Engineer: The target is a bacterial HEPN domain-containing protein: MKSGEILKDRGLRFYKNAVELYNREEFDLSAFNLEQASQLLLKYAIWKKLGDFEKTHEISKLLNDYKKLVKDSGKIDEIIKRYEKTIIDLEVAYIESRYLPSTFFKDQIEDMINFVQELIDIIEKK

The starting minibinder is: DEEEELIKALEEEFPKTKAEMAEFAKENPEFSEEFDVAVNFYLNQKSEAEESINTKEEARIFFQRIVDNMKMFFEAMKDLAELEKQ

Predicted structure:
């Protein structure tokens, strides 16, 4: 029987891979990996609270659902506000991948990396 | 040509991996959206590698990263499917 800890392990692998792709200037591939990392890490955070996780792919929905489970919901609100455009860009990376390659710029990927690092910090402190 | 042989190996590995993902999606239809998204994304990335104006070596390296990433995605989805069946 697999533990929900595998969600963290896979999410961190996507994050590590995304940083290496960013260093190679493969920004679209990096963005896709950062979106996967975000989903898995948020599902892990919810799993730690509930013993289950949500099947949605929407990062904003996962963040809002996680907010309902923590005492310091104000910190989650700060992250949502600070990374509002970044979250939109991540959801574009997921949605648009089916149709046409999206061109992401270096600064967008850097913001995505910072966002996922915030998620990692939340998970490892809680 | 060593680069051309490596590219041929990747051209065999990509559709093989895609076929394995498709078979897994048939057995796990609740993941069909995730596989559809990923397959289309990796196909688009492969098309860019084929249309690259970079050297053959650079195109091969990028194609290898695409195939490696697709396999990593597939492994993650298999783990996720196992968790959801519990």
């Amino acid at each position: 029987m697999k533990s929900g800890e595998i969600l963290k392990d896979r999410g961190l692998r996507f994050y590590k891979n995304a940083v290496e792709l960013y260093n190679r200037e493969e920004f679209d591939l990096s963005a896709f990996n950062l979106e996967q990392a975000s989903q898995l890490l948020l599902k892990y955070a919810i799993w730690k609270k509930l013993g289950d996780f949500e099947k949605t792919h929407e990062i904003s929905k996962l963040l809002n659902d996680y907010k309902k489970l923590v005492k310091d919901s104000g910190k989650i609100d700060e992250i949502i506000k600070r990374y509002e455009k970044t979250i939109i860009d991540l959801e574009v990376a997921y949605i648009e991948s089916r149709y046409l390659p999206s061109t992401f710029f270096k600064d967008q990927i850097e913001d995505m990396i910072n966002f996922v690092q915030e998620l990692i910090d939340i998970i490892e402190k809680k | 040509d060593e680069e051309e042989e490596l590219i041929k190996a990747l051209e065999e590995e990509f559709p093989k991996t895609k076929a394995e993902m498709a078979e897994f999606a048939k057995e796990n239809p609740e993941f069909s959206e995730e596989f559809d998204v990923a397959v289309n994304f990796y196909l688009n990335q492969k098309s860019e590698a084929e249309e690259s104006i970079n050297t053959k070596e650079e195109a091969r390296i990028f194609f290898q990263r695409i195939v490696d990433n697709m396999k990593m995605f597939f492994e993650a989805m298999k783990d996720l499917a196992e968790l959801e069946k519990q």

All structures and binding outcomes here are computational estimates, and none has been measured.

The first candidate carries E33D, F41Q and D79N. Binder E33 forms a salt bridge with target R98, F41 rests on target L29, F32 and S97, and D79 pairs with target K2 and R10. What happens?

Analyst: The set is expected to hurt. D33 keeps its bridge and Q41 its neighbours, but N79 trades its salt bridges for a hydrogen bond to target R10. Losing that charge, or the ring against a hydrophobic patch, may be the cost.

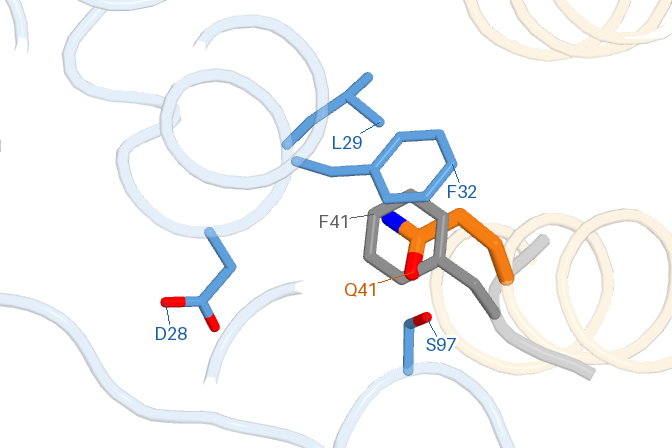
F41Q beside target D28, L29, F32 and S97, with the old side chain gray, the new one orange and the target blue. The close-ups each come from a single predicted structure, whose polar contacts are dashed; only those that persist from model to model count as bonds in the text.

Engineer: What about F62S, R65D and A76L? Binder F62 touches target E26, R65 bridges to E26 beside target R24, and A76 sits against target R10 and F14.

Analyst: That is a large predicted loss. S62 only grazes target E26, and D65 pairs with R24 but faces E26's like charge. L76 keeps alanine's partners, though its bulk may shift the helix, since binder D79 and E82 lose their bridges to target K2.

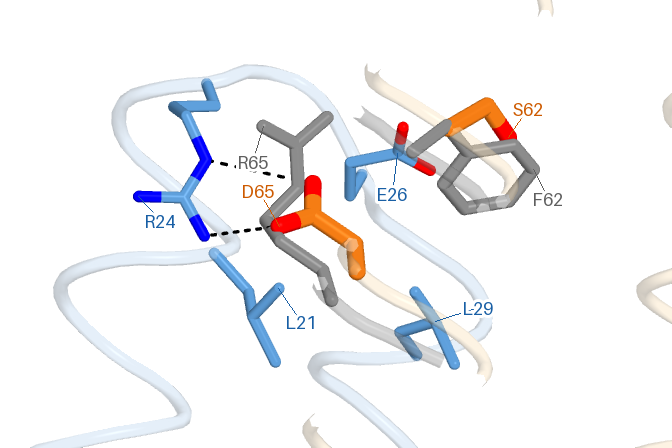
R65D and F62S with target L21, R24, E26 and L29.

Engineer: Next come E33D, N44V and A76D. Binder N44 hydrogen-bonds to the backbone of target S97 and touches P101; E33 meets target R98, and A76 target R10 and F14.

Analyst: They are predicted to destabilize the complex greatly. D33 loses its contact, and V44 keeps only target P101. D76 puts a charge against target F14 and L40, probably a poor match for such greasy neighbours.

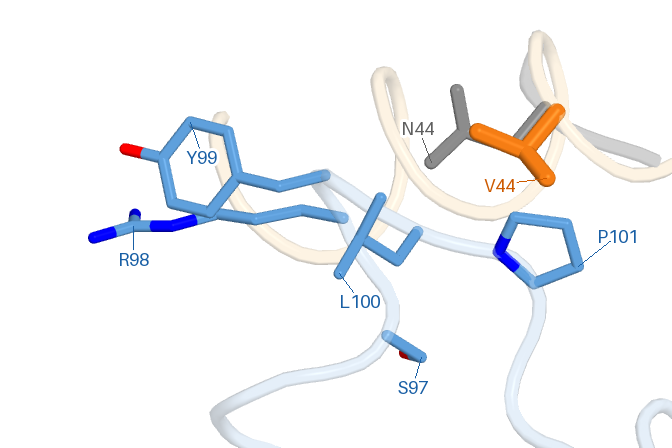
N44V near target S97, R98 and P101.

Engineer: And E75L, D79G and L80T? Binder E75 grazes target R10, D79 bridges to K2 and R10, and L80 lies against target L7 and F53.

Analyst: This is a far poorer predicted binder, with no reliable placement on the target. Glycine removes a charge and tends to weaken helices, while threonine offers less hydrophobic surface; either could contribute.

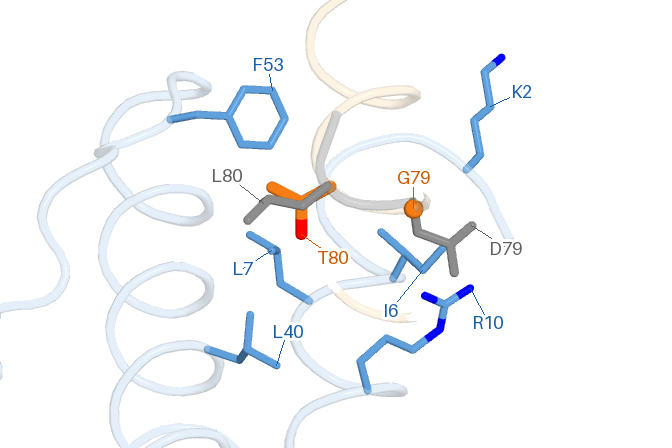
D79G and L80T with target K2, R10, L7 and F53.

Engineer: How do E82D and L83K fare? Binder E82 pairs with target K2, and L83 nestles among target K2, S3, G4, I6, L7 and F53.

Analyst: They are predicted to be very harmful, and the binding arrangement becomes uncertain. Lysine plausibly fits badly in a partly hydrophobic pocket beside a positive charge, and aspartate has less reach than glutamate.

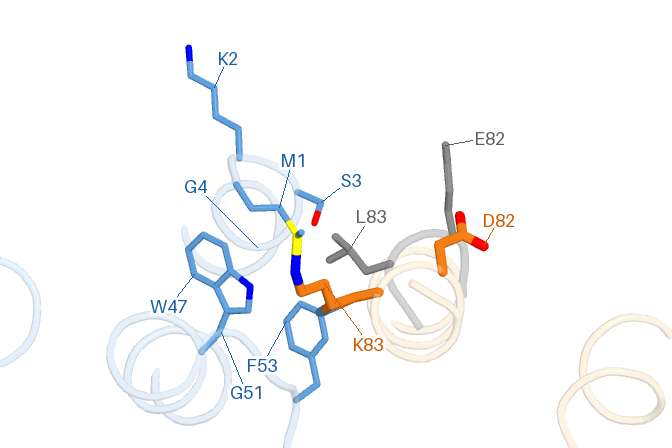
L83K and E82D near target K2, S3, G4 and F53.

Engineer: Consider F62A, A76L and L83Y. Binder F62 meets target E26, A76 meets R10 and F14, and L83 fills that pocket.

Analyst: The result is a predicted loss. A62 loses contact and L76 adds target R13. Y83 no longer touches target G4, L7 or F53, suggesting that leucine's shape suits the pocket better.

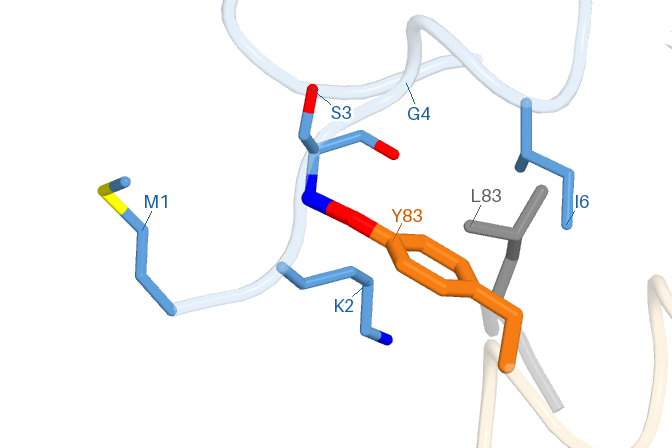
L83Y near target K2, S3 and I6, with the old binder laid onto the new pose.

Engineer: What of S52R and F73Y? Binder S52 has no stable contact, and F73 lies against target F14 and Q36.

Analyst: The pair is expected to help. R52 forms a salt bridge with target E26, while Y73 touches target F32 and Q36. The charge pair or the ring's new seating could be responsible. This becomes the parent sequence.

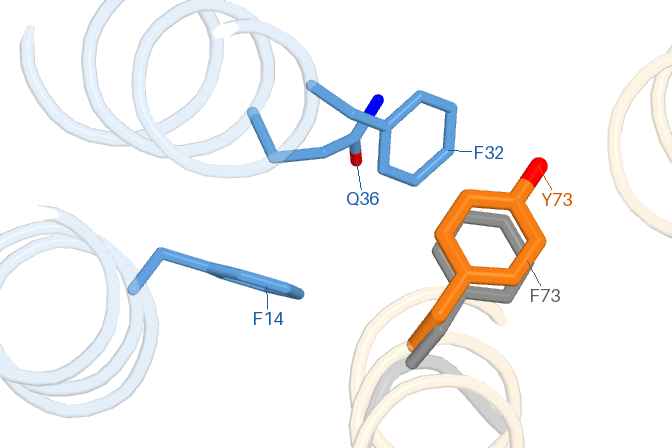
F73Y with target F14, F32 and Q36.

Engineer: On that parent, how about E33L, R65Q and Y73H? Binder E33 now grazes target R98, R65 lies against target R24, and Y73 against F32 and Q36.

Analyst: They are predicted to be harmless, with no clear gain, so the parent stays. L33 remains peripheral and Q65 touches target L21. H73 meets target F14 and F32 and hydrogen-bonds to Q36, so another polar ring seems acceptable.

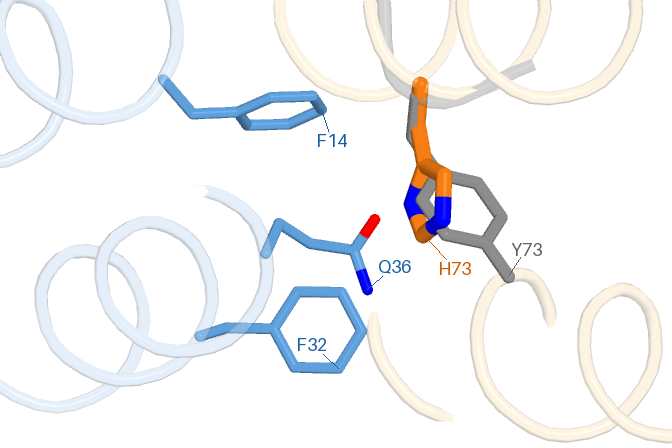
Y73H with target F14, F32 and Q36.

Engineer: Next are E48K and N69T. Binder E48 sits by target P101 and the like-charged D28, and N69 hydrogen-bonds to target N33.

Analyst: This candidate is a poorer predicted binder. K48 gains a salt bridge with target D28, but T69 exchanges the hydrogen bond for contact with target L29 and F32. The lost bond may matter more.

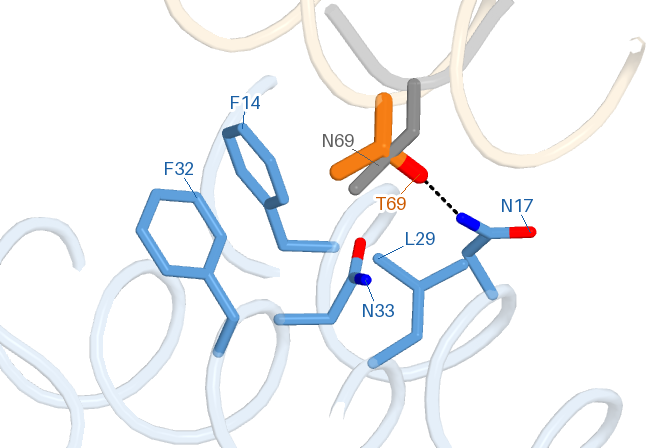
N69T near target L29, F32 and N33.

Engineer: And N44L with R52W? Binder N44 has no stable contact in this parent, while R52 pairs with target E26.

Analyst: Together they are expected to hurt. L44 reaches target P101, but W52 finds no lasting partner. Losing arginine's bridge is a plausible cause, although binder R65 now pairs with target E26.

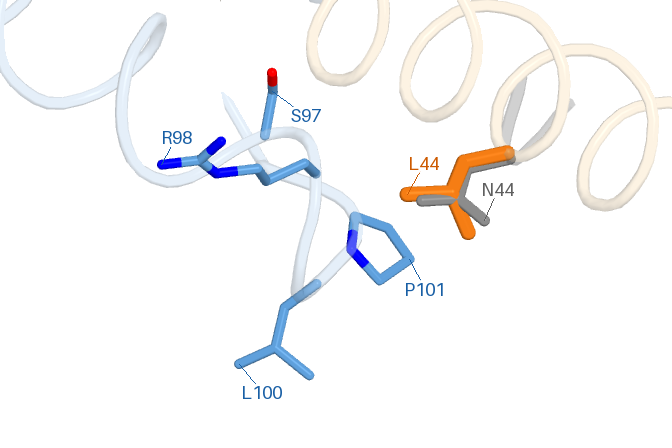
N44L near target S97, R98, L100 and P101.

Engineer: What follows from E34I, Q45G and E82M? Binder E34 hydrogen-bonds to target Y94, Q45 skims target D28 and L29, and E82 bridges to target K2.

Analyst: A large predicted loss follows. I34 and G45 make no stable contact, and M82 touches target K2 without a charge pair. Both lost polar interactions could count, as could glycine within a helix.

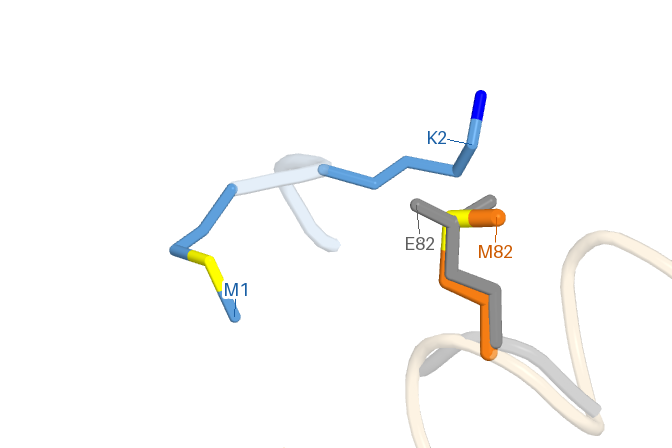
E82M beside target M1 and K2.

Engineer: Now take E34M, M77S and E82R. Binder E34 and E82 again meet target Y94 and K2 respectively, and M77 brushes target Q36.

Analyst: These are predicted to destabilize the complex severely. None of the new side chains holds a contact, and target K2 may repel R82. Both glutamates change together again, so their contributions cannot be separated.

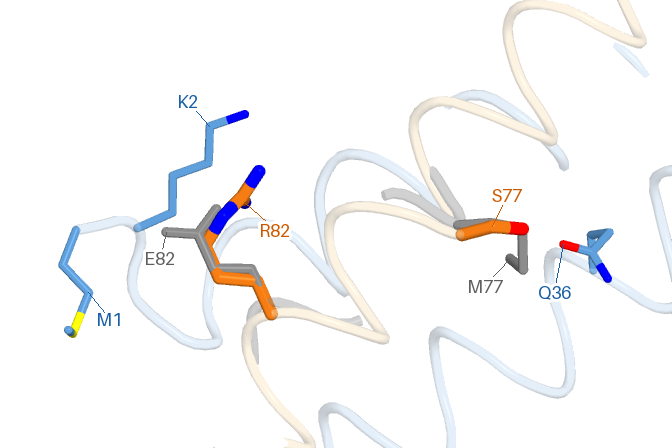
E82R and M77S with target M1, K2 and Q36.

Engineer: What about M72F and M77Q? Binder M72 lies along target R13, F14 and N17, while M77 only brushes Q36.

Analyst: The predicted binding is much poorer. F72 swaps target N17 for R10, and Q77 gains a hydrogen bond to target Q36. The contacts do not explain so large a drop.

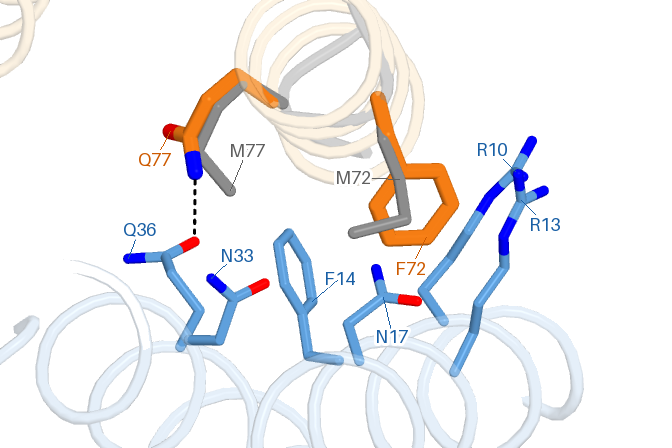
M72F and M77Q near target R10, R13, F14, N17 and Q36.

Engineer: How do V37Q, I61K and F62S do? Binder V37 touches target I95, I61 has no stable contact, and F62 rests on target E26 and L29.

Analyst: They give a predicted gain and are carried into the parent sequence. Q37 lies against target R98, K61 has no partner, and S62 skims target E26. Binder R65 regains its E26 bridge, which may contribute, though no edit is isolated.

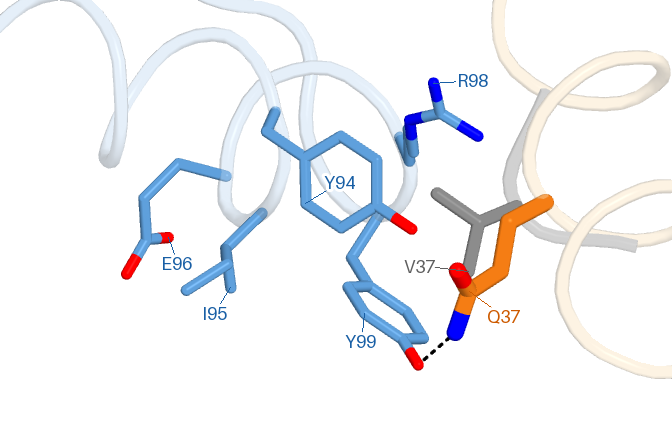
V37Q near target Y94, I95 and R98.

Engineer: From there, what about E48K and R65A? Binder E48 is near target D28, and R65 lies against target R24 while pairing with E26.

Analyst: The combination is predicted to be harmful. K48 bridges to target D28, but A65 hardly reaches target L21 and L29. Since glutamine was tolerated, position 65 may need length more than charge.

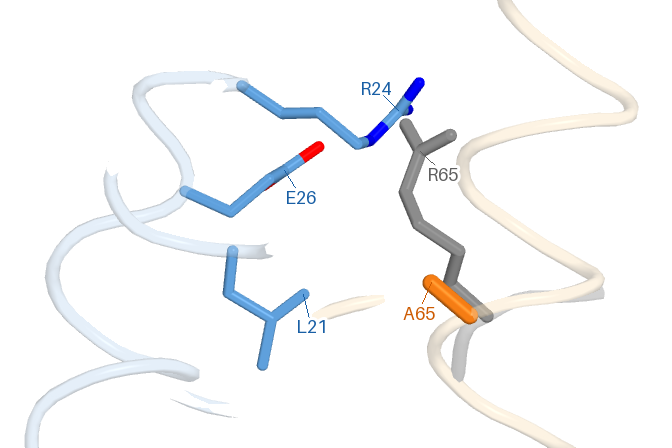
R65A with target L21, R24 and E26.

Engineer: And E12A, Q37V and Q64E? Binder Q37 touches target R98, while E12 and Q64 have no stable contacts.

Analyst: They are expected to hurt. V37 touches target R98 and Y99, and the other two remain without partners. This hints that glutamine suits position 37, but the contacts offer no clear reason.

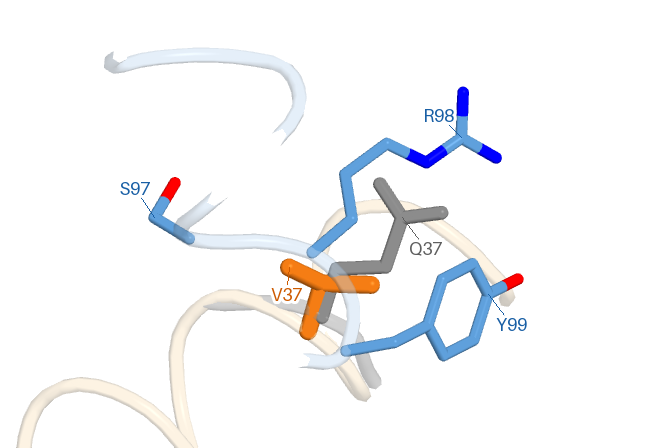
Q37V near target S97, R98 and Y99.

Engineer: What about E48K, N69T and E84A? Binder E48 neighbours target D28, N69 touches target L29 and hydrogen-bonds to N33, and E84 rests on target F53 and K55.

Analyst: That makes a poorer predicted binder. K48 pairs with target D28, T69 keeps only L29, and A84 scarcely reaches F53 and K55. The lost interactions may outweigh the new bridge, though E48K never appears alone.

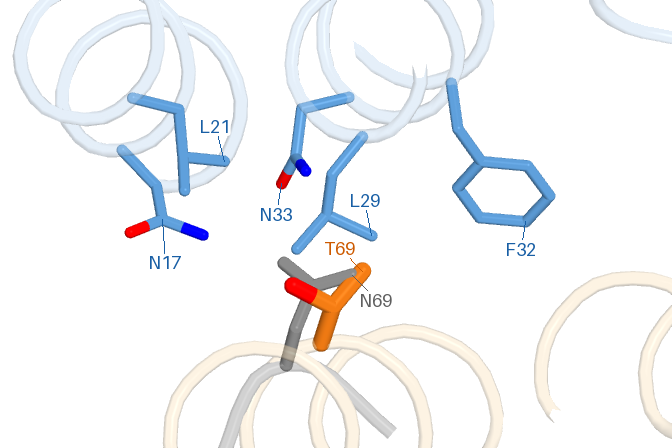
N69T near target N17, L29, F32 and N33.

Engineer: Which design comes out best overall?

Analyst: The one carrying V37Q, S52R, I61K, F62S and F73Y, a better predicted binder than the start, with a confidently modelled interface: DEEEELIKALEEEFPKTKAEMAEFAKENPEFSEEFDQAVNFYLNQKSEAEERINTKEEARKSFQRIVDNMKMYFEAMKDLAELEKQ

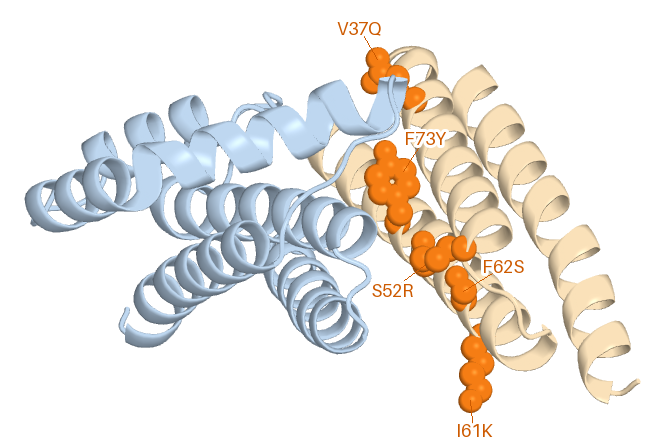
The final complex, with the target pale blue, the binder pale orange and side chains that differ from the start as orange spheres.

Engineer: So what does this target want from a binder?

Analyst: The predictions favor an interface carried by the binder's second and third helices, though grouped edits make each preference an inference. Binder F41 and Y42 cover target L29 and F32, with Q37 against target R98. On the third helix, they favor a long polar side chain at 65, N69 for target N33, flexible M72, a ring at 73 and small A76 against target F14. Binder L80 and L83 supply hydrophobic contact around target F53, while acidic D79 meets target K2 and R10, and E82 also pairs with K2.

Edits to avoid, by these predictions, include bulk or charge at 76, lysine or tyrosine at 83, replacing the acids at 79 and 82, and glycine within the helices. A new salt bridge or hydrogen bond is not enough to promise a predicted gain when other contacts are given up.